# Fitting a helical minibinder to a DUF3168 domain-containing protein

The starting design is an 85-residue minibinder that lays three helices against a DUF3168 domain-containing protein. Everything said here about structure and binding comes from computed predictions, not from measurements.

Target sequence: MASIYNDIRAALENKLANTANLPTGIAYENVSFSPTTGTSYLQTNFLPTLRRPAVRGLNPQQRYDGVFVVTAYTPEGNGPAAADSLANTILEAFEATTKISYSGDETITVSIDYAERQQGFLDAPWYYVPINIGWYVYNN

Starting binder sequence: GPPNYDEEILRELYAEVADRDDISDEDMLESLEAAYRYFEQEARALERQPGPRARRELAFARAALAVIGPLIRRFRRRVRRARRQ

Folding the sequences together gives this model.
Amino acid sequence: MASIYNDIRAALENKLANTANLPTGIAYENVSFSPTTGTSYLQTNFLPTLRRPAVRGLNPQQRYDGVFVVTAYTPEGNGPAAADSLANTILEAFEATTKISYSGDETITVSIDYAERQQGFLDAPWYYVPINIGWYVYNN
Amino acid sequence: GPPNYDEEILRELYAEVADRDDISDEDMLESLEAAYRYFEQEARALERQPGPRARRELAFARAALAVIGPLIRRFRRRVRRARRQ
């Protein structure tokens, strides 16, 4: 049911929240957040894409794929170094081959396929840089 | 300027997904329907929340639905056509 996507999102969000040297303000999907002008913050978006059997057979293991987007917002006028630093921290935390364990009633492992920085944009009073993080999960 | 993450990026992502040639039409349809249901659930939750941030997140969820919906219709047609042959 919808719980696997919620668990995958929670695993990714928990990894982000526990990563050192990132802003503590994170605008999660469907969670109220009011950024303070002049203080860097992050925004997340969760984009499920594929669901398919990993193998054919009775009760096959399922493979889920998707993208987790982390967008770093830094105050305009501080130059690109602040945004570069946050982007590099995020890229390192979600480096390809990273495995993220998350436990509810059962444990899932979210595997990171890639992390890629996108072009930054100025939208006063912010400069923002999206990071696209490809993930996959095998689950029954 | 555009907001943070917009409909064009969503369109590019799901177009790349839909162009995969290693996924059967049936599995692609199921994938797109599952993603659609996820964003429907998010949109319903956001409709209950006040404030400008909730409105922006709702617009994002609705943009995802608008991108994915036509792809679902495309793959339903492809699956129906294959079953007639």
């Amino acid at each position: 049911m919808a719980s696997i996507y919620n668990d995958i999102r929670a695993a990714l969000e928990n990894k982000l929240a526990n990563t050192a040297n990132l802003p503590t303000g994170i605008a999660y999907e469907n969670v109220s957040f009011s950024p303070t002008t002049g203080t860097s913050y992050l925004q997340t978006n969760f984009l499920p894409t594929l669901r398919r059997p990993a193998v054919r057979g009775l009760n096959p293991q399922q493979r889920y794929d998707g993208v987790f987007v982390v967008t770093a917002y830094t105050p305009e006028g501080n130059g690109p170094a602040a945004a570069d630093s946050l982007a590099n921290t995020i890229l390192e935390a979600f480096e390809a081959t990273t495995k993220i364990s998350y436990s509810g009633d059962e444990t899932i492992t979210v595997s990171i396929d890639y992390a890629e920085r996108q072009q930054g944009f100025l939208d006063a009073p912010w400069y923002y840089v999206p990071i696209n993080i490809g993930w996959y999960v095998y689950n029954n | 300027g555009p907001p943070n993450y917009d409909e064009e990026i969503l369109r590019e992502l799901y177009a790349e997904v839909a162009d995969r040639d290693d996924i059967s039409d049936e599995d692609m349809l199921e994938s797109l329907e599952a993603a659609y249901r996820y964003f429907e659930q998010e949109a319903r939750a956001l409709e209950r929340q006040p404030g400008p941030r909730a409105r922006r997140e709702l617009a994002f969820a609705r943009a995802a639905l608008a991108v994915i919906g036509p792809l679902i219709r495309r793959f339903r047609r492809r699956v129906r056509r294959a079953r007639r042959q």

Helices 1 and 2 of the binder cover the target strand from Leu47 to Arg52, and helix 2 also meets Tyr5 and Arg9 on a target helix. Helix 3 reaches the target loop from Ala27 to Phe33. Each design modifies the best one so far, the incumbent.

## Helices 1 and 3 and the connecting loops

What happens with Asn4Leu, Tyr14Ser, Val17Ile and Ile23Glu together? Binder Asn4 has no steady contact, while Tyr14 hydrogen-bonds to the backbone of target Pro48 and rests on Thr49. Val17 lies against target Thr49 and Leu50, and Ile23 against target Arg52. The combination is predicted to be severely damaging, and no reliable binding arrangement emerges. Disturbing several strand contacts may be responsible, but no single replacement can be blamed.

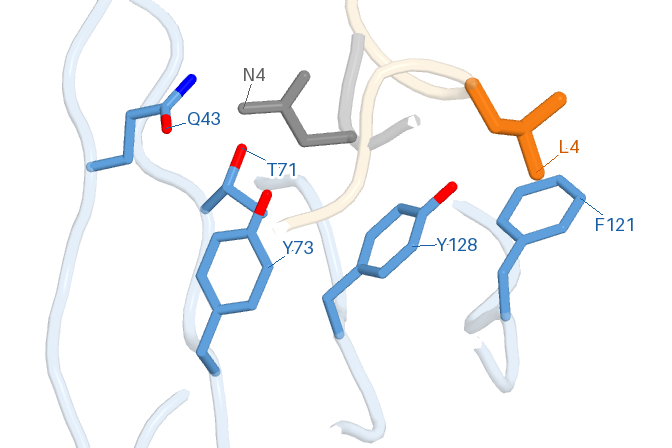
Asn4Leu near target Tyr73, Phe121 and Tyr128, with the old side chain gray, the new one orange and target residues blue. Dashes in these pictures mark polar contacts in a single prediction; the discussion ignores those that don't recur across predictions.

How does Arg53His fare? The helix 3 arginine leans on target Ala27 and Phe33 and hydrogen-bonds to Gln43. The replacement is predicted to stabilize the complex, and this design becomes the incumbent. Histidine keeps the packing and bonds to the backbone of target Tyr28 and Val31, suggesting that a compact polar ring suits this loop. Binder Glu57 gains hydrogen bonds to target Gln43 and Asn45, although binder Asp27 loses its salt bridge to target Arg56.

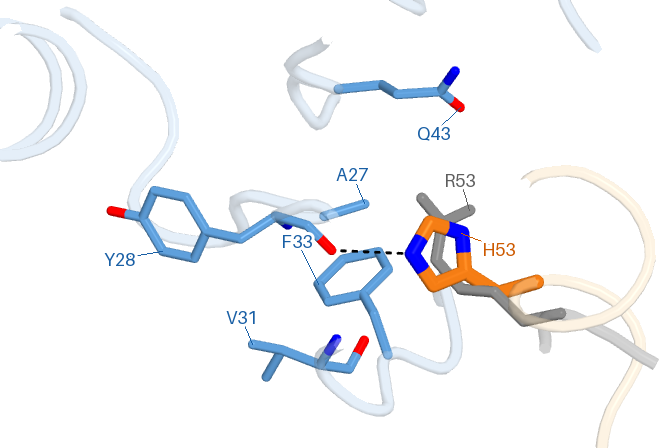
Arg53His with target Ala27, Tyr28, Val31, Phe33 and Gln43.

Does Glu12Leu matter, at a helix 1 position with no steady target contact? It is predicted to be tolerated, and the incumbent stays. Leucine finds no partner either, which probably explains the indifference.

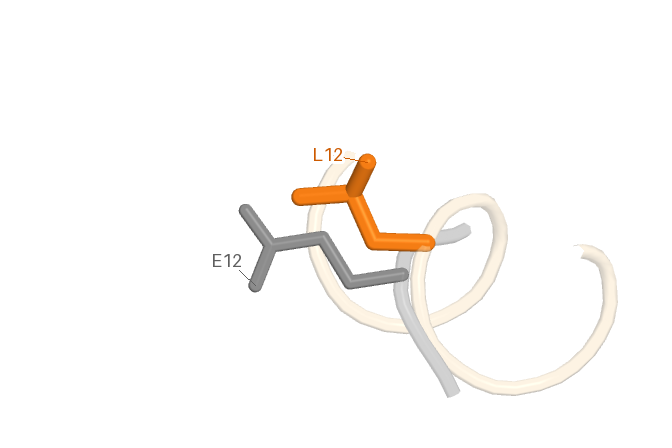
Glu12Leu, with no target residue close enough to be drawn.

What about Gln49Arg, where the binder's loop glutamine touches target Asn30 and hydrogen-bonds to its side chain and backbone? Predicted binding is about the same, so the replacement is not kept. Arginine only grazes Asn30, but the salt bridge from binder Asp27 to target Arg56 returns, perhaps compensating.

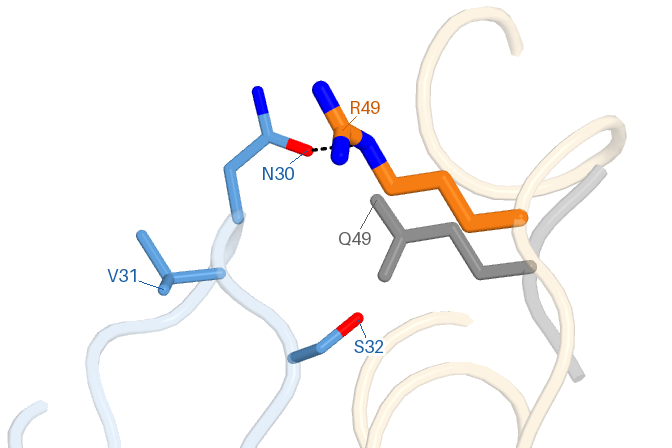
Gln49Arg beside target Asn30, Val31 and Ser32.

What follows from Arg20Phe, given that this loop arginine sits near the like charge of target Arg52? The replacement is predicted to be tolerated, and the incumbent holds. Phenylalanine removes the like charge and settles on target Leu50 and Arg52. These contacts do not explain why nothing improves.

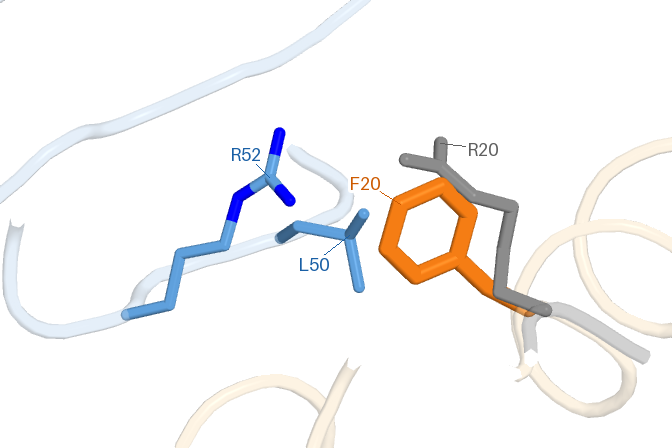
Arg20Phe with target Leu50 and Arg52.

## Around target Pro48 and Tyr5

How does the complex respond to Tyr14Asp, Ala34Glu, Ala35Pro and Glu57Gln? Binder Tyr14 holds target Pro48 and Thr49, Ala34 touches target Tyr5, and Ala35 touches Pro48. Glu57 bonds to target Gln43 and Asn45, close to the like charge of Glu29. The set is predicted to destabilize the complex greatly, leaving no dependable placement. Proline may disrupt helix 2, though the effects cannot be separated here.

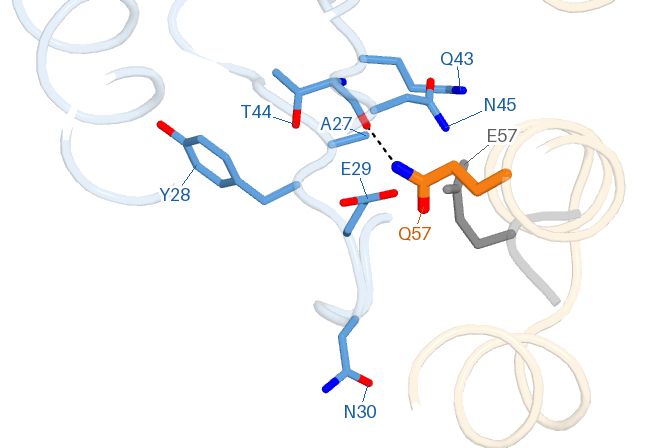
Glu57Gln among target Glu29, Asn30, Gln43 and Asn45.

What does Ala34Met alone do to the helix 2 contact with target Tyr5? It is predicted to be neutral and is left behind. Methionine keeps Tyr5 and reaches target Met1 and Arg51, so there appears to be room for a longer side chain, but little reward.

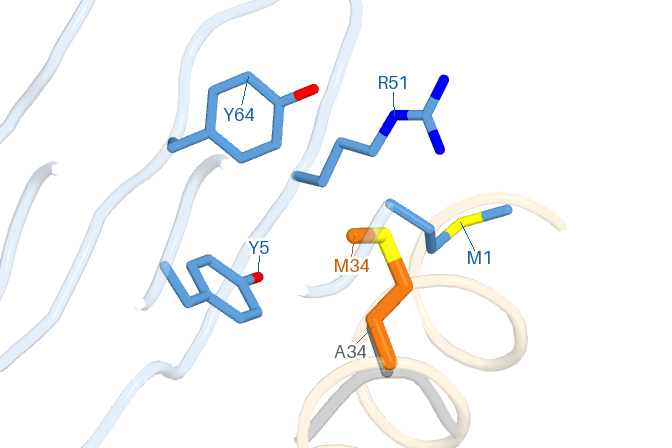
Ala34Met with target Met1, Tyr5, Arg51 and Tyr64.

And Tyr14Asp by itself, replacing the ring that rests on target Thr49 and bonds to the Pro48 backbone? This one replacement is predicted to be severely damaging, and the binder has no convincing position on the target. Short, charged aspartate presumably cannot both cover the strand and reach its backbone. It could alone account for the earlier loss in the design containing it.

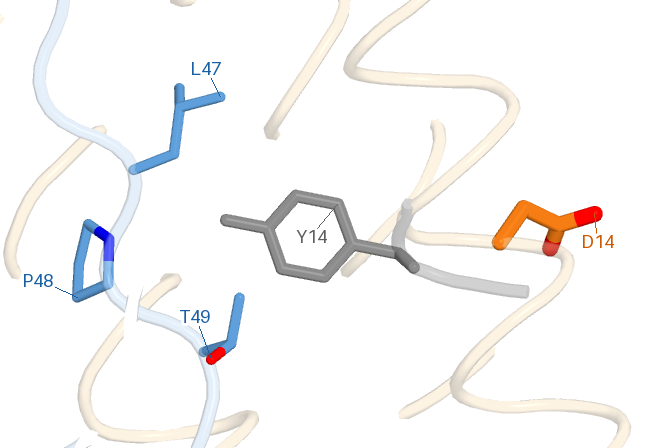
Tyr14Asp beside target Leu47, Pro48 and Thr49.

What comes of Gly1Arg, Ala35Val, Leu46Asn and Arg56Leu? The backbone of binder Gly1 bonds to target Asp123, Ala35 meets target Pro48, Leu46 meets target Asn30, and binder Arg56 has no steady partner. Together they are predicted to be strongly damaging. Arg1 merely brushes target Tyr128, Val35 stays on Pro48, and Leu56 remains unengaged. Asn46 hardly reaches Asn30, to which binder Gln49 loses its hydrogen bonds. Branched valine may fit the helix poorly, but the cause is unresolved.

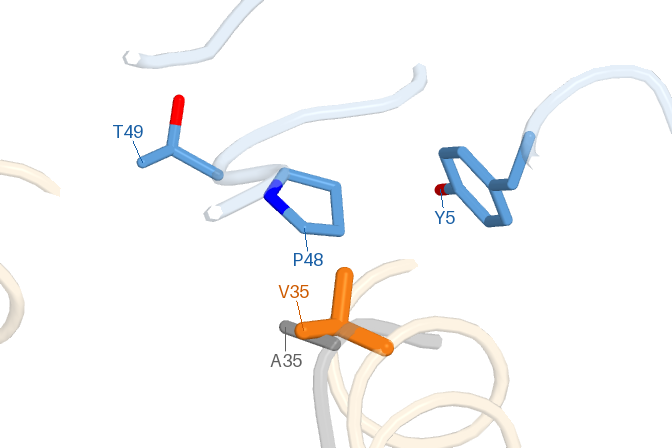
Ala35Val with target Tyr5, Pro48 and Thr49.

## Along the target's strand and loop

Does Glu30Ala register, when this helix 2 glutamate only skims target Arg51? The change is predicted to be tolerated, with no new incumbent. Alanine skims Arg51 too, so the acid probably contributes little.

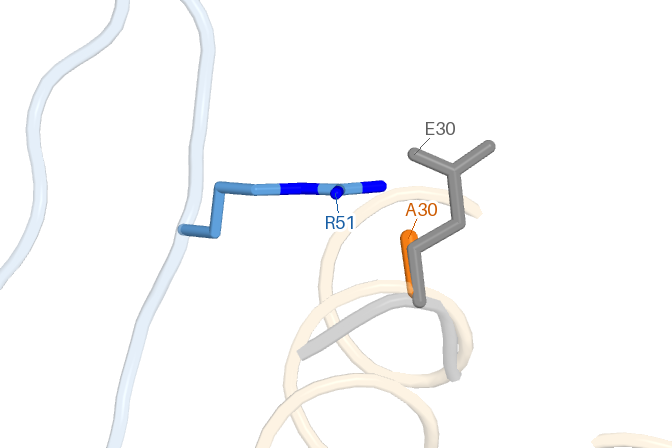
Glu30Ala near target Arg51.

How does Leu13Lys behave in helix 1, where leucine nestles against target Leu47, Thr49 and Val67? Predicted stability hardly moves, and leucine is retained. Lysine still lies on Leu47 and Val67, plausibly using the hydrocarbon part of its side chain as a substitute.

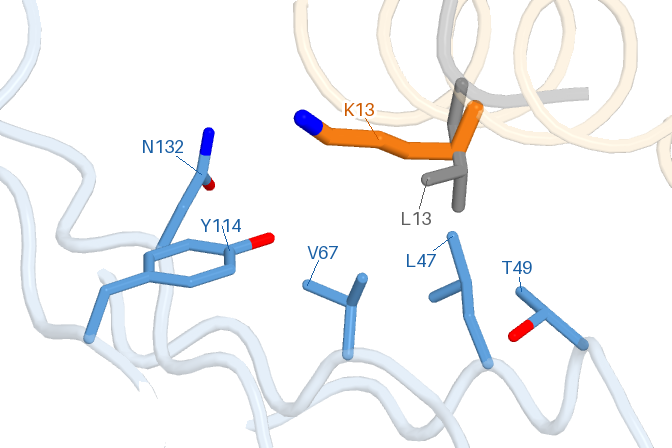
Leu13Lys with target Leu47, Thr49 and Val67.

What is the effect of Tyr14Ile, Ser31Val, His53Leu and Glu57Lys? Binder Tyr14, Ser31 and His53 bond to the target backbone at Pro48, Arg51 and the loop around Tyr28, respectively, and Glu57 bonds to target Gln43 and Asn45. The design is predicted to be heavily destabilized, with no trustworthy docking. The new side chains at 14, 31 and 53 cannot hydrogen-bond, a plausible shared cause.

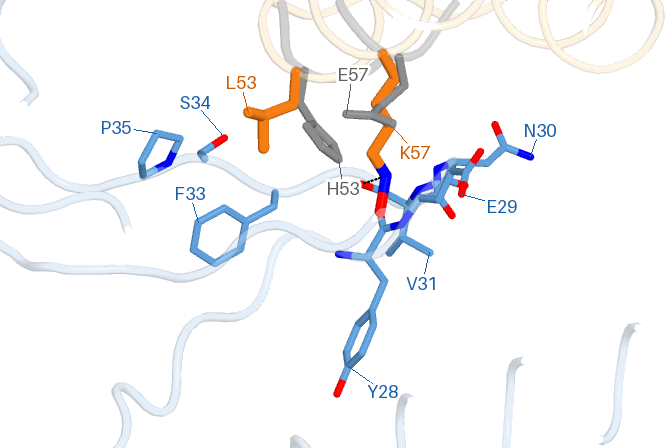
His53Leu and Glu57Lys along the target loop from Tyr28 to Pro35.

Where do Glu30Met, Ser31Thr, Tyr38Trp and Gln49Glu lead? Binder Glu30 grazes target Arg51, Ser31 touches target Leu50 and bonds to the Arg51 backbone, and Gln49 bonds to target Asn30. Tyr38 covers target Tyr5, Phe46 and Pro48 while hydrogen-bonding to Arg9 and Glu29. The result is predicted to be very damaging. Met30 and Thr31 preserve the old contacts, but Glu49 leaves Asn30, and Trp38 packs without the hydrogen bonds. Binder Met28 and Ala35 lose their strand contacts, perhaps because the larger side chains crowd helix 2.

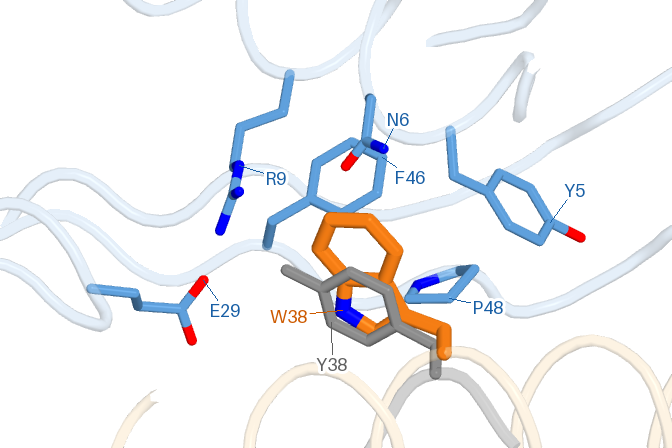
Tyr38Trp among target Tyr5, Asn6, Arg9, Glu29, Phe46 and Pro48.

What if Glu57Arg reverses the charge near target Glu29, replacing the side chain that bonds to Gln43 and Asn45? The reversal is predicted to be tolerated and is not carried forward. Arginine lies on Glu29 and bonds to the backbone of target Ala27, Tyr28 and Thr44, apparently an even trade.

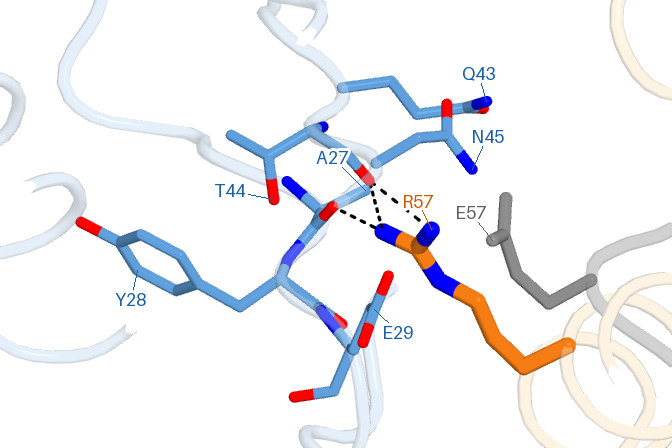
Glu57Arg with target Ala27, Tyr28, Glu29 and Thr44.

## The amino terminus and the region of target Asn30

How do Asn4Gln, Tyr5Arg, Leu46Ala and Glu57Asn act together? Binder Asn4 has no steady contact, and binder Tyr5 rests on target Phe121 and Pro130. Leu46 touches target Asn30, and Glu57 bonds to target Gln43 and Asn45 near Glu29. The combination is predicted to be advantageous and becomes the incumbent. Gln4 and Ala46 have no steady partners, Arg5 keeps Phe121, and the binder's Gly1 backbone bonds to target Tyr73. Neutral Asn57 sits against Glu29 and bonds to its backbone. Relieving repulsion may help, but arginine there brought no gain, and no replacement earns individual credit.

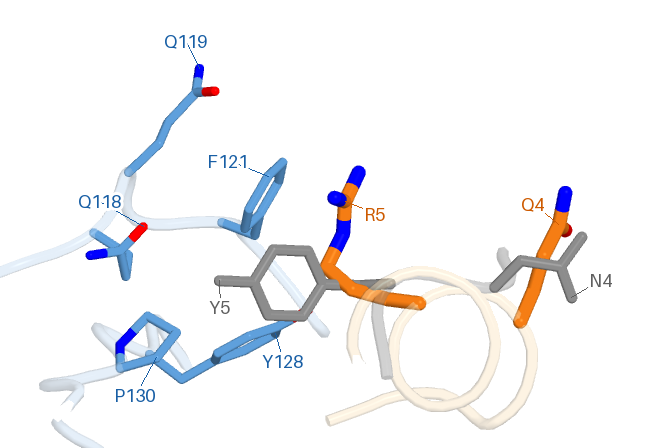
Tyr5Arg and Asn4Gln near target Phe121, Tyr128 and Pro130.

What does Gln49Arg do in this incumbent, whose glutamine only brushes target Asn30 and Ser32? Here it is predicted to destabilize the complex, and it is dropped. Arginine touches Asn30 and bonds to its backbone, while binder Pro2 loses target Tyr128. The local contacts do not explain the decline, and the earlier neutral result suggests that context matters.

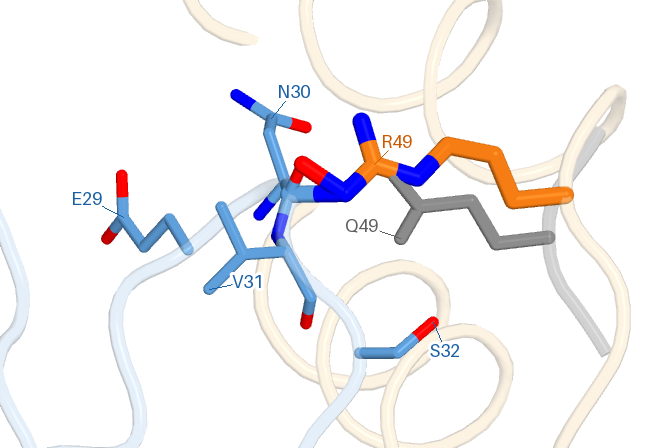
Gln49Arg beside target Glu29, Asn30, Val31 and Ser32.

## Helix 2 and its neighbours

How does Ala34Met fare in this background, with alanine still on target Tyr5? Once more it is predicted to be tolerated, and alanine stays. Methionine adds target Arg51 and Tyr64 while binder Asp27 slips off target Arg52, so gains and losses may cancel.

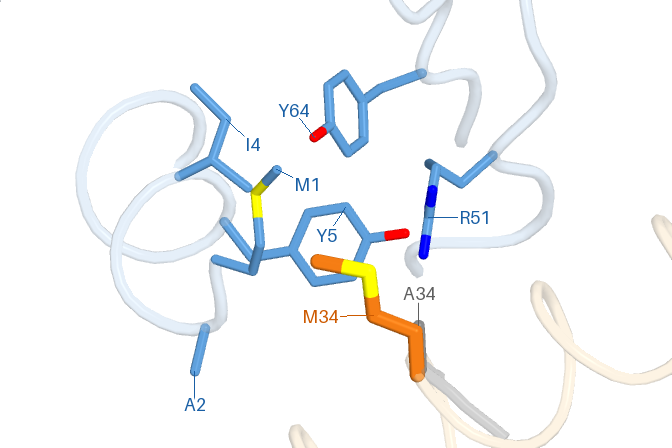
Ala34Met with target Tyr5, Arg51 and Tyr64.

What results from Tyr14Met, Ser31Met, Ala35Trp and His53Val? Binder Tyr14, Ser31 and His53 bond to the backbone of target Pro48, Arg51 and Tyr28, respectively, and Ala35 sits on Pro48. A large destabilization is predicted. The binder shifts and those bonds disappear, though Met14 touches target Thr49, Met31 touches Thr49 and Leu50, and Trp35 touches Tyr5 and Pro48. Val53 packs toward target Tyr41 and Gln43, bonding to the latter through its own backbone. Added packing seems a poor substitute for the original polar fit.

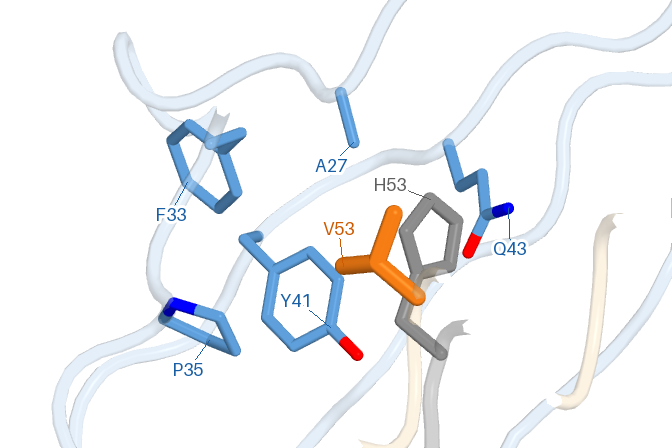
His53Val with target Ala27, Phe33, Pro35, Tyr41 and Gln43.

What about Gly1Leu, Tyr38Val, Phe39Ile and Glu42Asp? Binder Gly1 bonds to target Tyr73, and Tyr38 covers target Tyr5, Phe46 and Pro48 while bonding to Arg9 and Glu29. Phe39 lies on target Leu47 and Pro48, and Glu42 forms a salt bridge with target Arg9. The set is predicted to be damaging and is not adopted. Leu1 has no steady contact, Val38 packs without hydrogen bonds, and Ile39 scarcely reaches the strand. Asp42 keeps the salt bridge and adds a bond to target Asn30, so losing the aromatic rings is a likelier cause, though unproven.

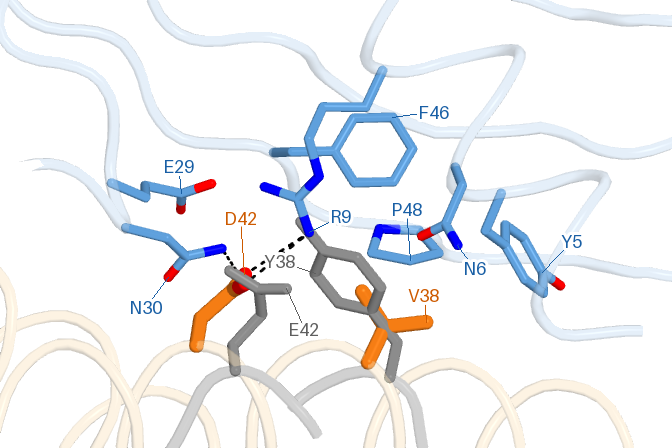
Tyr38Val and Glu42Asp with target Tyr5, Arg9, Glu29, Asn30, Phe46 and Pro48.

## What this target wants

The best design overall carries Arg53His together with Asn4Gln, Tyr5Arg, Leu46Ala and Glu57Asn. It is predicted to bind better than the start, and its interface is modelled with confidence.

Final binder sequence: GPPQRDEEILRELYAEVADRDDISDEDMLESLEAAYRYFEQEARAAERQPGPHARRNLAFARAALAVIGPLIRRFRRRVRRARRQ

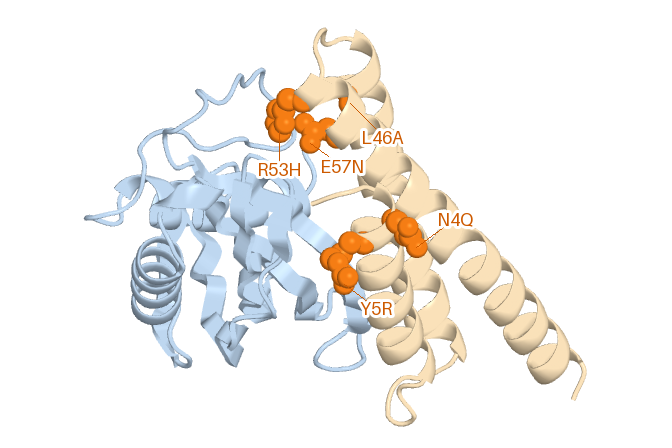
The final complex, with the target pale blue, the binder pale orange and side chains that differ from the start as orange spheres.

The predictions favor covering the target strand from Leu47 to Leu50 with nonpolar side chains, at binder positions 13, 17, 28, 39 and 60, although lysine is tolerated at 13. They also favor polar groups that reach the target backbone. The clearest cases are binder Tyr14 at target Pro48 and binder His53 at the loop around target Tyr28, both supported by single replacements.

Designs with several replacements suggest, less firmly, keeping serine at binder position 31, alanine at 35, tyrosine at 38 and phenylalanine at 39. An acid at 42 pairs with target Arg9, and neutral asparagine at 57 fits beside target Glu29.

The predictions argue against aspartate at binder position 14, arginine at 49 in the final background, and trading several backbone hydrogen bonds for nonpolar bulk. Extra hydrophobic surface at 12, 20 or 34 brings no predicted gain.